Target, the CRISPR type III-B Cmr5 protein from Thermotogota (possibly a single domain of it): MPTSLELAQWAKKRVNINQDKGTEYKQLVKGLGAMIIQNGLLGTLLYLKAKSKPHHLAVMEDIFEFLKSKGVPNPQNLQFSEEKYLRLTSEVLEMNKWLRRYADILIESKDEGGRDDKRRRVQ

Starting design, an 85-residue minibinder: DVRYVVMILFRRNDDGTLTFRRLEAVPLNADGTATFNIPDDGKPYYAEIFSIVVGDDGDNDDVFTPEQLAELKAGAKEILAVINQ

Here is the predicted structure of the unmutated complex.
């Protein structure tokens, strides 16, 4: 596990890379923690891949780049440690706190366009 | 729009590892239940369960189209390979 300073510097770099994704990236990383808690790390990654807009793919790449520091992908093995998976989920949640923090700092929201524009009511 | 329940099913192995088996998504019944078929072979399984909304508005981040649901199902093995590393 990198130190908090190392994780912060890494997260700032990712947000700088994704700065052109604008408000959509910012809003996605702000909600990402709740999504991971509700849907799990796997469910969240599957969501991002399935929606596939540029900001979804950017956040998916952020998570994949973070996970690379934990090991190299092995495409032939779909058997994995339950303990490692749960630990990685917690580590991604911690990393996302820094992505969220730097997105707030580095990506300006559109004040006039930030209101809720929902025409659909789902229950 | 229709709420679906998604199950990601794993075989729990004797050595503490999980092996991916399949992803299923079924529409939520009117009574708020969903039914999944788990192998009845006496062996342990692990499942993660969540819900999504399926509809026609794929630009809505809260809604999956049927095509996006198919992409979710198709991507499960690829994503698991990355996480396992």
């Amino acid at each position: 596990m990198p130190t908090s300073l190392e994780l912060a510097q890494w997260a700032k770099k990712r947000v700088n890379i994704n700065q052109d994704k604008g408000t959509e990236y910012k809003q996605l990383v702000k909600g990402l923690g709740a999504m991971i808690i509700q849907n799990g790390l796997l469910g969240t990654l599957l969501y991002l891949k399935a929606k596939s807009k540029p900001h979804h793919l950017a956040v998916m790449e952020d998570i994949f780049e973070f996970l690379k520091s934990k090991g190299v992908p092995n495409p032939q093995n779909l058997q994995f440690s339950e303990e490692k998976y749960l630990r990685l989920t917690s580590e991604v949640l911690e990393m996302n706190k820094w992505l969220r923090r730097y997105a707030d700092i580095l990506i300006e929201s559109k004040d006039e366009g930030g209101r809720d524009d929902k025409r659909r009511r789902v229950q | 729009d229709v709420r679906y329940v998604v199950m990601i099913l794993f075989r729990r192995n004797d050595d503490g590892t999980l092996t991916f088996r399949r992803l299923e998504a079924v529409p939520l019944n009117a009574d708020g239940t969903a039914t999944f078929n788990i192998p009845d072979d006496g062996k342990p399984y692990y499942a993660e369960i969540f819900s999504i909304v399926v509809g026609d508005d794929g630009d809505n981040d809260d809604v999956f189209t049927p095509e996006q649901l198919a992409e979710l199902k198709a991507g499960a093995k690829e994503i698991l390979a990355v996480i396992n590393q």

The site on the target comprises a largely helical stretch from Gln38 to His56, with hydrophobic residues such as Leu42 and Leu46, and a region from Phe64 to Tyr85 that includes a short strand at Gln79–Ser81. The binder meets it with three strands, a loop and a helix. All structures are computed, as is every judgment of whether a substitution strengthens, weakens or preserves binding. Each mutant is made from, and compared with, the best design so far, termed the template.

## Gln68Glu

If Gln68Glu is introduced into the binder helix, predicted binding stays about the same. Gln68 lies against target Lys51 and hydrogen-bonds to it. Glutamate, similar in shape but negatively charged, keeps the packing and forms a salt bridge instead. The two polar interactions appear interchangeable here, and the starting design remains the template.

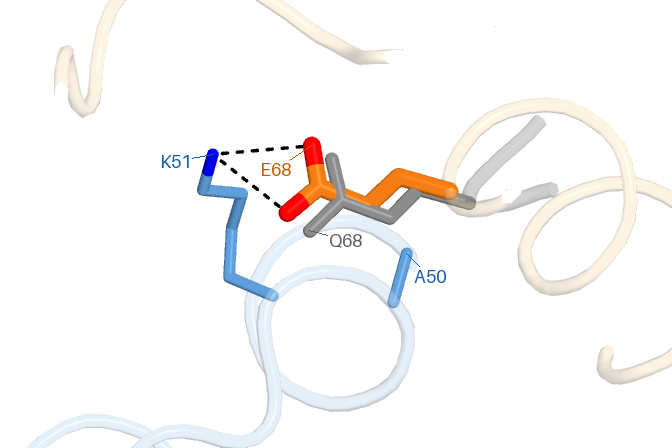
Gln68Glu beside target Ala50 and Lys51, with the old side chain in gray, the new one in orange and target residues in blue. Each close-up shows one of several predicted models, with close polar atoms joined by dashes; the description keeps to bonds found in a majority of the models.

## Gln68Gly

Gln68Gly and the template are equivalent in predicted binding. Glycine gives up the Lys51 interaction and only grazes target Ala50. Binder Ile52, Asp56 and Val63 gain contacts with target Tyr47, while the backbones of binder Gly16, Gly58 and Asp61 lose hydrogen bonds. The side chain at 68 seems dispensable, perhaps because nearby contacts can rearrange. Gln68 is retained.

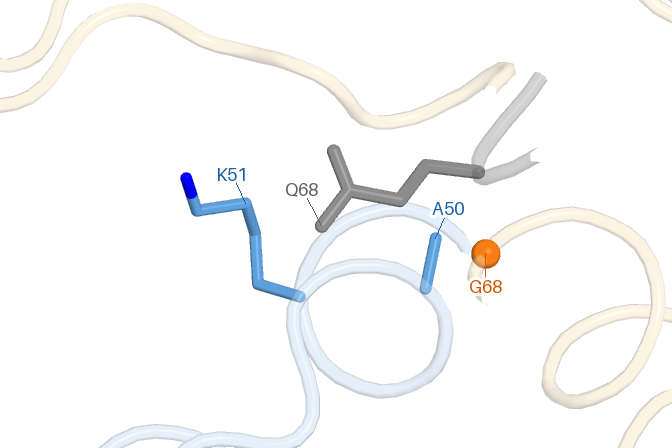
Gln68Gly with target Ala50 and Lys51.

## Ile79Arg

The predicted outcome of Ile79Arg is a large loss of binding. Ile79, in the binder helix, rests against target Leu45, Leu46 and Lys49. The mutant cannot be placed on the target with confidence, so its contacts are unknown. A long, positively charged side chain is probably ill suited to a surface of leucines bordered by a lysine. The substitution is discarded.

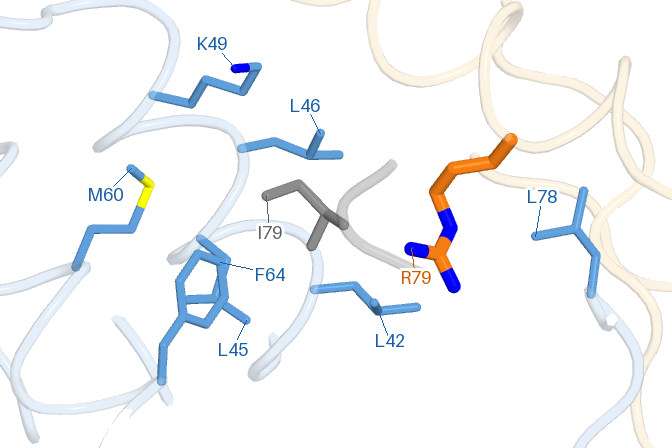
Ile79Arg laid onto the template's pose, among target residues including Leu42, Leu45, Leu46 and Lys49.

## Arg12Gly

If Arg12Gly is introduced into the first binder strand, binding is predicted to weaken. The salt bridge from Arg12 to target Glu82 disappears, as does the backbone hydrogen bond between binder Gly16 and the same glutamate. Glycine also adds flexibility and may loosen the strand, so the loss cannot be assigned to the missing charge alone. The template is unchanged.

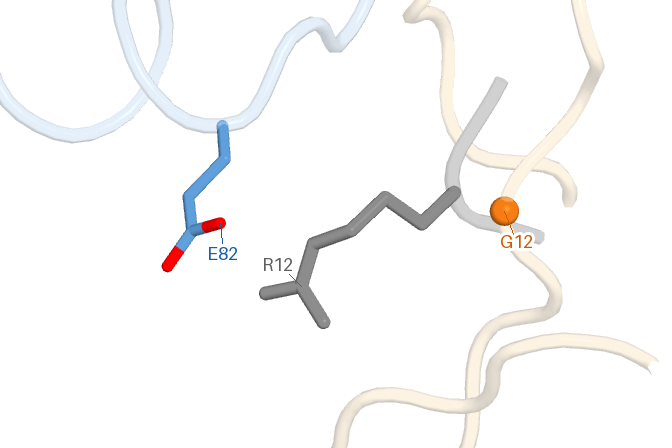
Arg12Gly with target Glu82.

## Phe10Met

Against the template, Phe10Met is equivalent in computed binding. Phe10, on the first binder strand, contacts target Leu42 and Phe80, whereas methionine keeps only Phe80. Elsewhere, binder Asp61 gains a hydrogen bond to target His55. A flexible hydrophobic side chain seems an adequate replacement for the ring, but it offers no advantage and is not adopted.

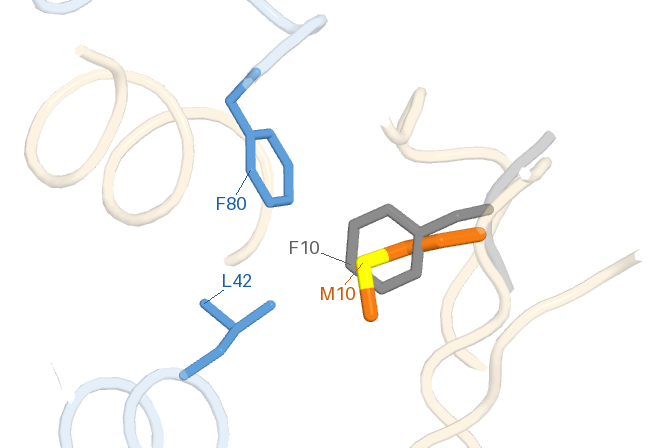
Phe10Met with target Leu42 and Phe80.

## Ile83Val

The predicted outcome of Ile83Val is essentially no change in binding. Ile83, near the end of the binder helix, touches target Leu42, Leu45 and Tyr85. Valine, one carbon smaller, makes no persistent contact, and the hydrogen bond from binder Asp61 to target His55 appears again. The isoleucine's packing may matter less than its extent suggests. The template keeps Ile83.

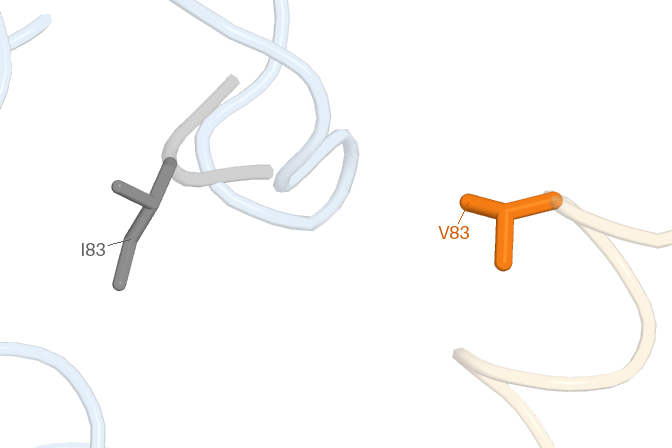
Ile83Val, with the old binder laid onto the new pose and no target residue near enough to be drawn.

## Leu80Val

If Leu80Val is introduced into the binder helix, predicted binding improves. Leucine contacts only target Leu42, while the shorter valine also reaches target Leu78 and Phe80. Binder Phe20, Asp59 and Asn84 gain packing against target Leu78, Lys53 and Asn77, respectively. Wider contact from a smaller residue suggests that the helix settles more snugly onto this hydrophobic patch. This mutant becomes the template.

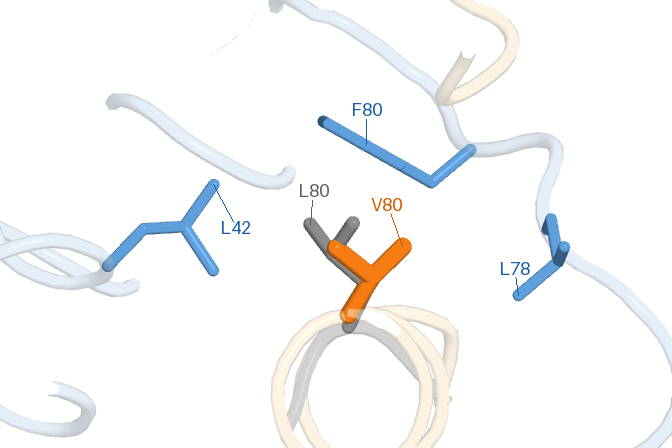
Leu80Val with target Leu42, Leu78 and Phe80.

## Phe50Ala

Compared with the new template, Phe50Ala is far weaker in predicted binding. Phe50 projects from the third binder strand onto target Asn39 and Gly43, where the lack of a glycine side chain leaves room for a ring. Alanine loses these contacts and probably leaves a cavity. Along the binder helix, Gln68 and Leu72 gain contact with target Ala50 as Glu71 loses it, and Ile79 reaches target Leu42, but these shifts do not compensate. Phe50 is retained.

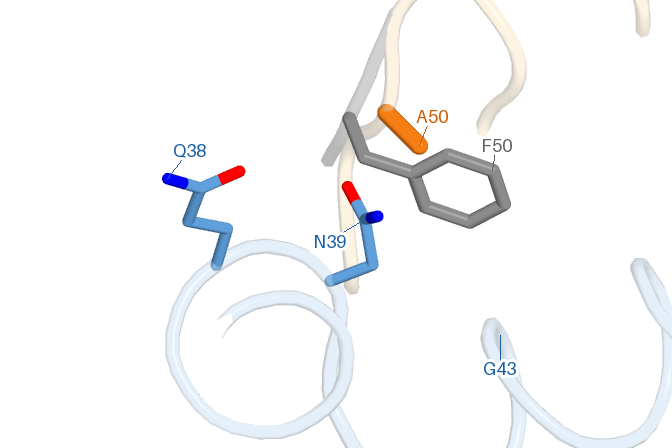
Phe50Ala with target Gln38, Asn39 and Gly43.

## Leu72Phe

The predicted outcome of Leu72Phe is an improvement in binding. Leu72, in the binder helix, only brushes target Leu46 and Ala50. Phenylalanine lies against both and against target Tyr47, suggesting that the ring fills underused hydrophobic space. Binder Ala76, Ile79 and Gln85 also gain contacts, while binder Phe20, Phe64 and Ile83 lose some. The substitution joins Leu80Val in the template.

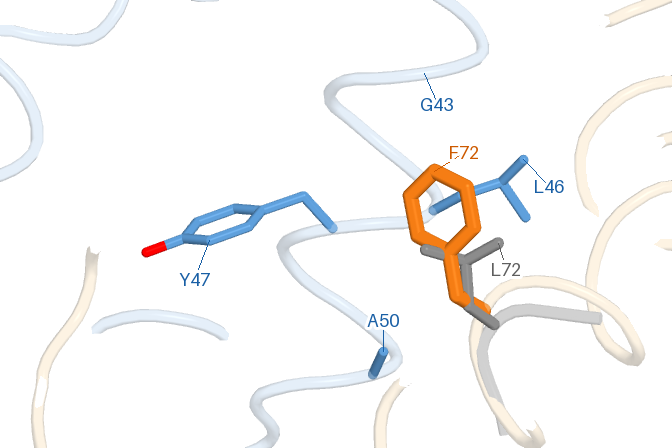
Leu72Phe with target Gly43, Leu46, Tyr47 and Ala50.

## Gln85Asn

If Gln85Asn is introduced at the binder's C terminus, binding is expected to weaken. Gln85 contacts target Gly71 and Pro73, and its backbone hydrogen-bonds to target Lys84. Asparagine keeps only the Pro73 contact. Its amide sits one methylene closer to the backbone, which may be too short a reach to hold the terminus against this target loop. The mutant is set aside.

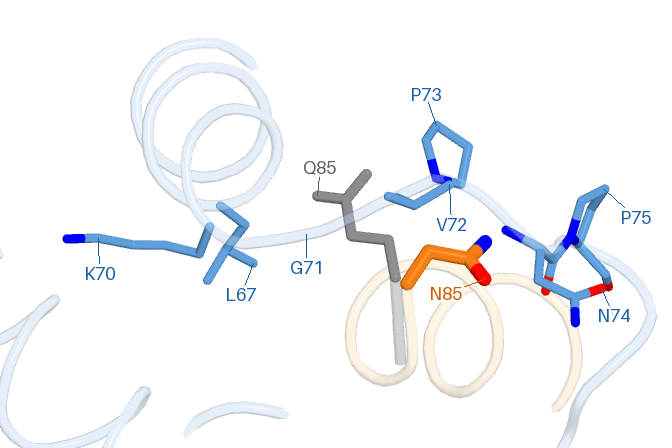
Gln85Asn beside the target segment from Lys70 to Pro75.

## Asn84Ser

Relative to the template, Asn84Ser is stronger in predicted binding. At the end of the binder helix, Asn84 hydrogen-bonds to target Asn77 and the Gln79 backbone, and touches target Phe80. Serine gives up the Phe80 contact but bonds to the backbones of both Asn77 and Gln79 and lies against Asn77. Binder Phe20 also regains contact with target Leu78. A compact hydroxyl probably fits this stretch of target backbone better than an amide does. The substitution is carried forward.

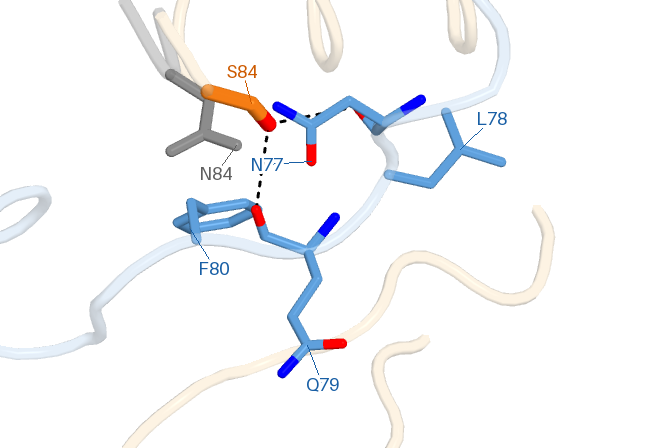
Asn84Ser with target Asn77, Leu78, Gln79 and Phe80.

## Tyr46Phe

The predicted outcome of Tyr46Phe is a loss of binding. Neither residue at this position on the third binder strand makes lasting contact with the target, although binder Ser84 loses its packing against target Asn77. The contacts do not readily explain the result; the tyrosine hydroxyl may help organize the binder itself. Tyr46 stays.

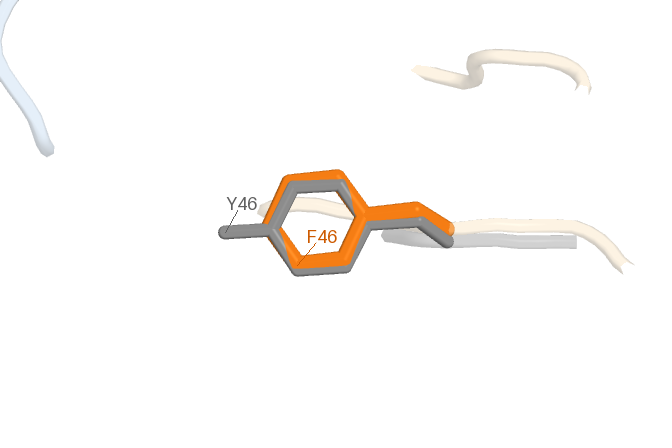
Tyr46Phe, with no target residue near enough to be drawn.

## Ser51Asp

If Ser51Asp is introduced into the third binder strand, predicted binding weakens greatly. Neither serine nor aspartate engages the target persistently, and binder Ser84 again loses its packing on target Asn77, which seems too little to explain the drop. Aspartate is charged and generally a poor strand former, so it may disturb the sheet next to binder Phe50. The substitution is discarded.

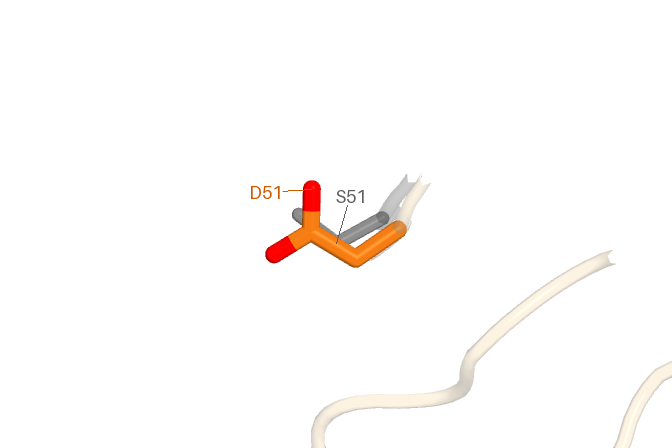
Ser51Asp, with no target residue within drawing distance.

## Ile79Val

Ile79Val matches the template in computed binding. In this template, binder Ile79 contacts target Leu42, Leu45, Leu46 and Lys49. Valine keeps the leucines and loses only the lysine. Together with the arginine mutant, this suggests that hydrophobic character matters more here than exact size. The template keeps isoleucine.

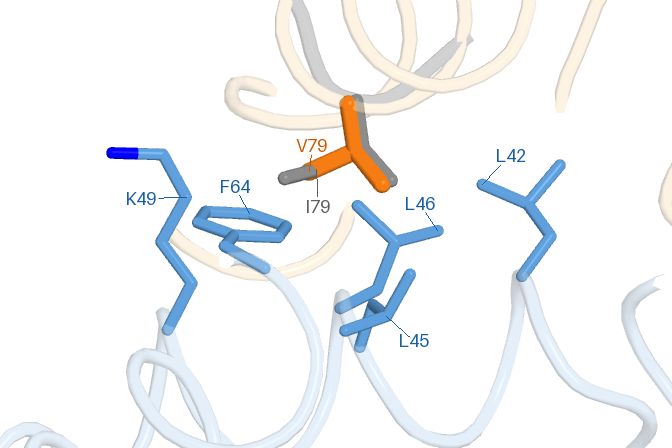
Ile79Val with target Leu42, Leu45, Leu46, Lys49 and Phe64.

## Glu48Asp

The predicted outcome of Glu48Asp is a large loss of binding. Glu48, on the third binder strand, both hydrogen-bonds to target Tyr85 and lies against it. Aspartate keeps the bond but not the packing. Elsewhere, hydrogen bonds from binder Asp61 to target His55 and from binder Gln85 to target Lys84 are lost, while binder Ser84 gains a backbone bond to target Asn74. The shorter side chain may reach the tyrosine only by shifting the interface. Glu48 is retained.

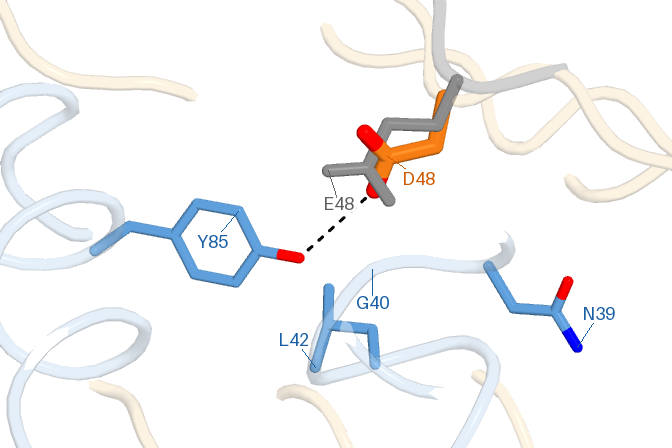
Glu48Asp with target Asn39, Gly40, Leu42 and Tyr85.

## Arg12Ala

If Arg12Ala is introduced into the binder, predicted binding stays about the same. Like glycine, alanine forfeits the salt bridge to target Glu82, but here the backbone bond from binder Gly16 survives. The salt bridge thus appears dispensable, and the earlier loss may reflect glycine's flexibility, although the two mutants were made on different templates. Arg12 remains in the template.

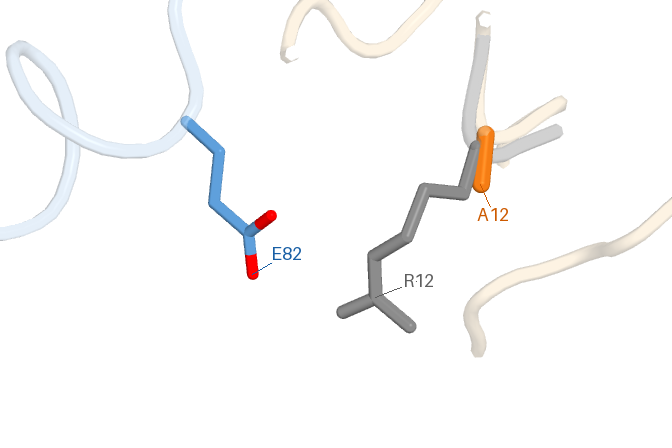
Arg12Ala with target Glu82.

## Gly16Ala

Gly16Ala is equivalent to the template in predicted binding. This residue, on the second binder strand, forms a backbone-to-backbone hydrogen bond with target Glu82 as either glycine or alanine. The added methyl group seems to be accommodated without contributing anything, and the substitution is not adopted.

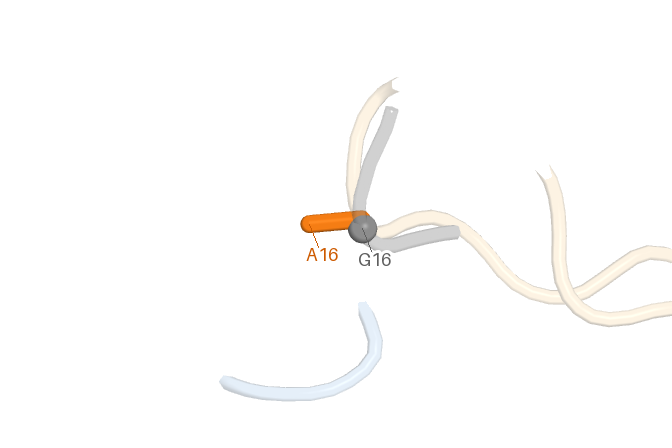
Gly16Ala, with no target residue close enough to be shown.

## Final design

The best design carries Leu72Phe, Leu80Val and Asn84Ser, all in the binder helix. It is predicted to bind far better than the starting design, and its interface is modelled with confidence.

Final sequence: DVRYVVMILFRRNDDGTLTFRRLEAVPLNADGTATFNIPDDGKPYYAEIFSIVVGDDGDNDDVFTPEQLAEFKAGAKEIVAVISQ

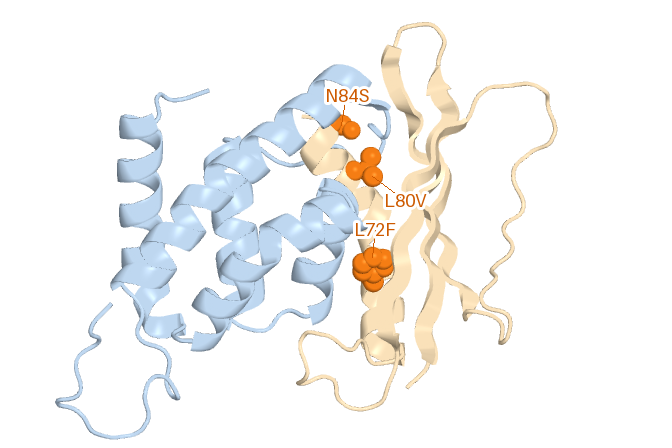
The whole final complex, with the target in pale blue, the binder in pale orange and the side chains that differ from the start as orange spheres.

## What the target favors

The predictions favor hydrophobic side chains sized to their place on the target. These are a ring at binder position 50 over Asn39 and Gly43, a ring at 72 against Leu46, Tyr47 and Ala50, isoleucine or valine at 79 on the target leucines, and a compact valine at 80 against Leu42, Leu78 and Phe80.

Among polar residues, reach appears to matter. The predictions prefer glutamate at binder position 48 for target Tyr85, serine at 84 for the backbone of target Asn77 and Gln79, and glutamine at 85 beside target Pro73. The binder's second strand also pairs with the backbone of target Leu78, Phe80 and Glu82, and its loop hydrogen-bonds around target Lys51, although neither arrangement was tested as a whole.

Binder positions 10, 16, 68 and 83 tolerate the substitutions tried, and position 12 accepts alanine. The predictions disfavor arginine at 79, glycine at 12 and shortening of Phe50, Glu48 or Gln85. They also favor keeping binder Tyr46 and Ser51, where phenylalanine and aspartate, respectively, lower computed binding even though neither position steadily touches the target.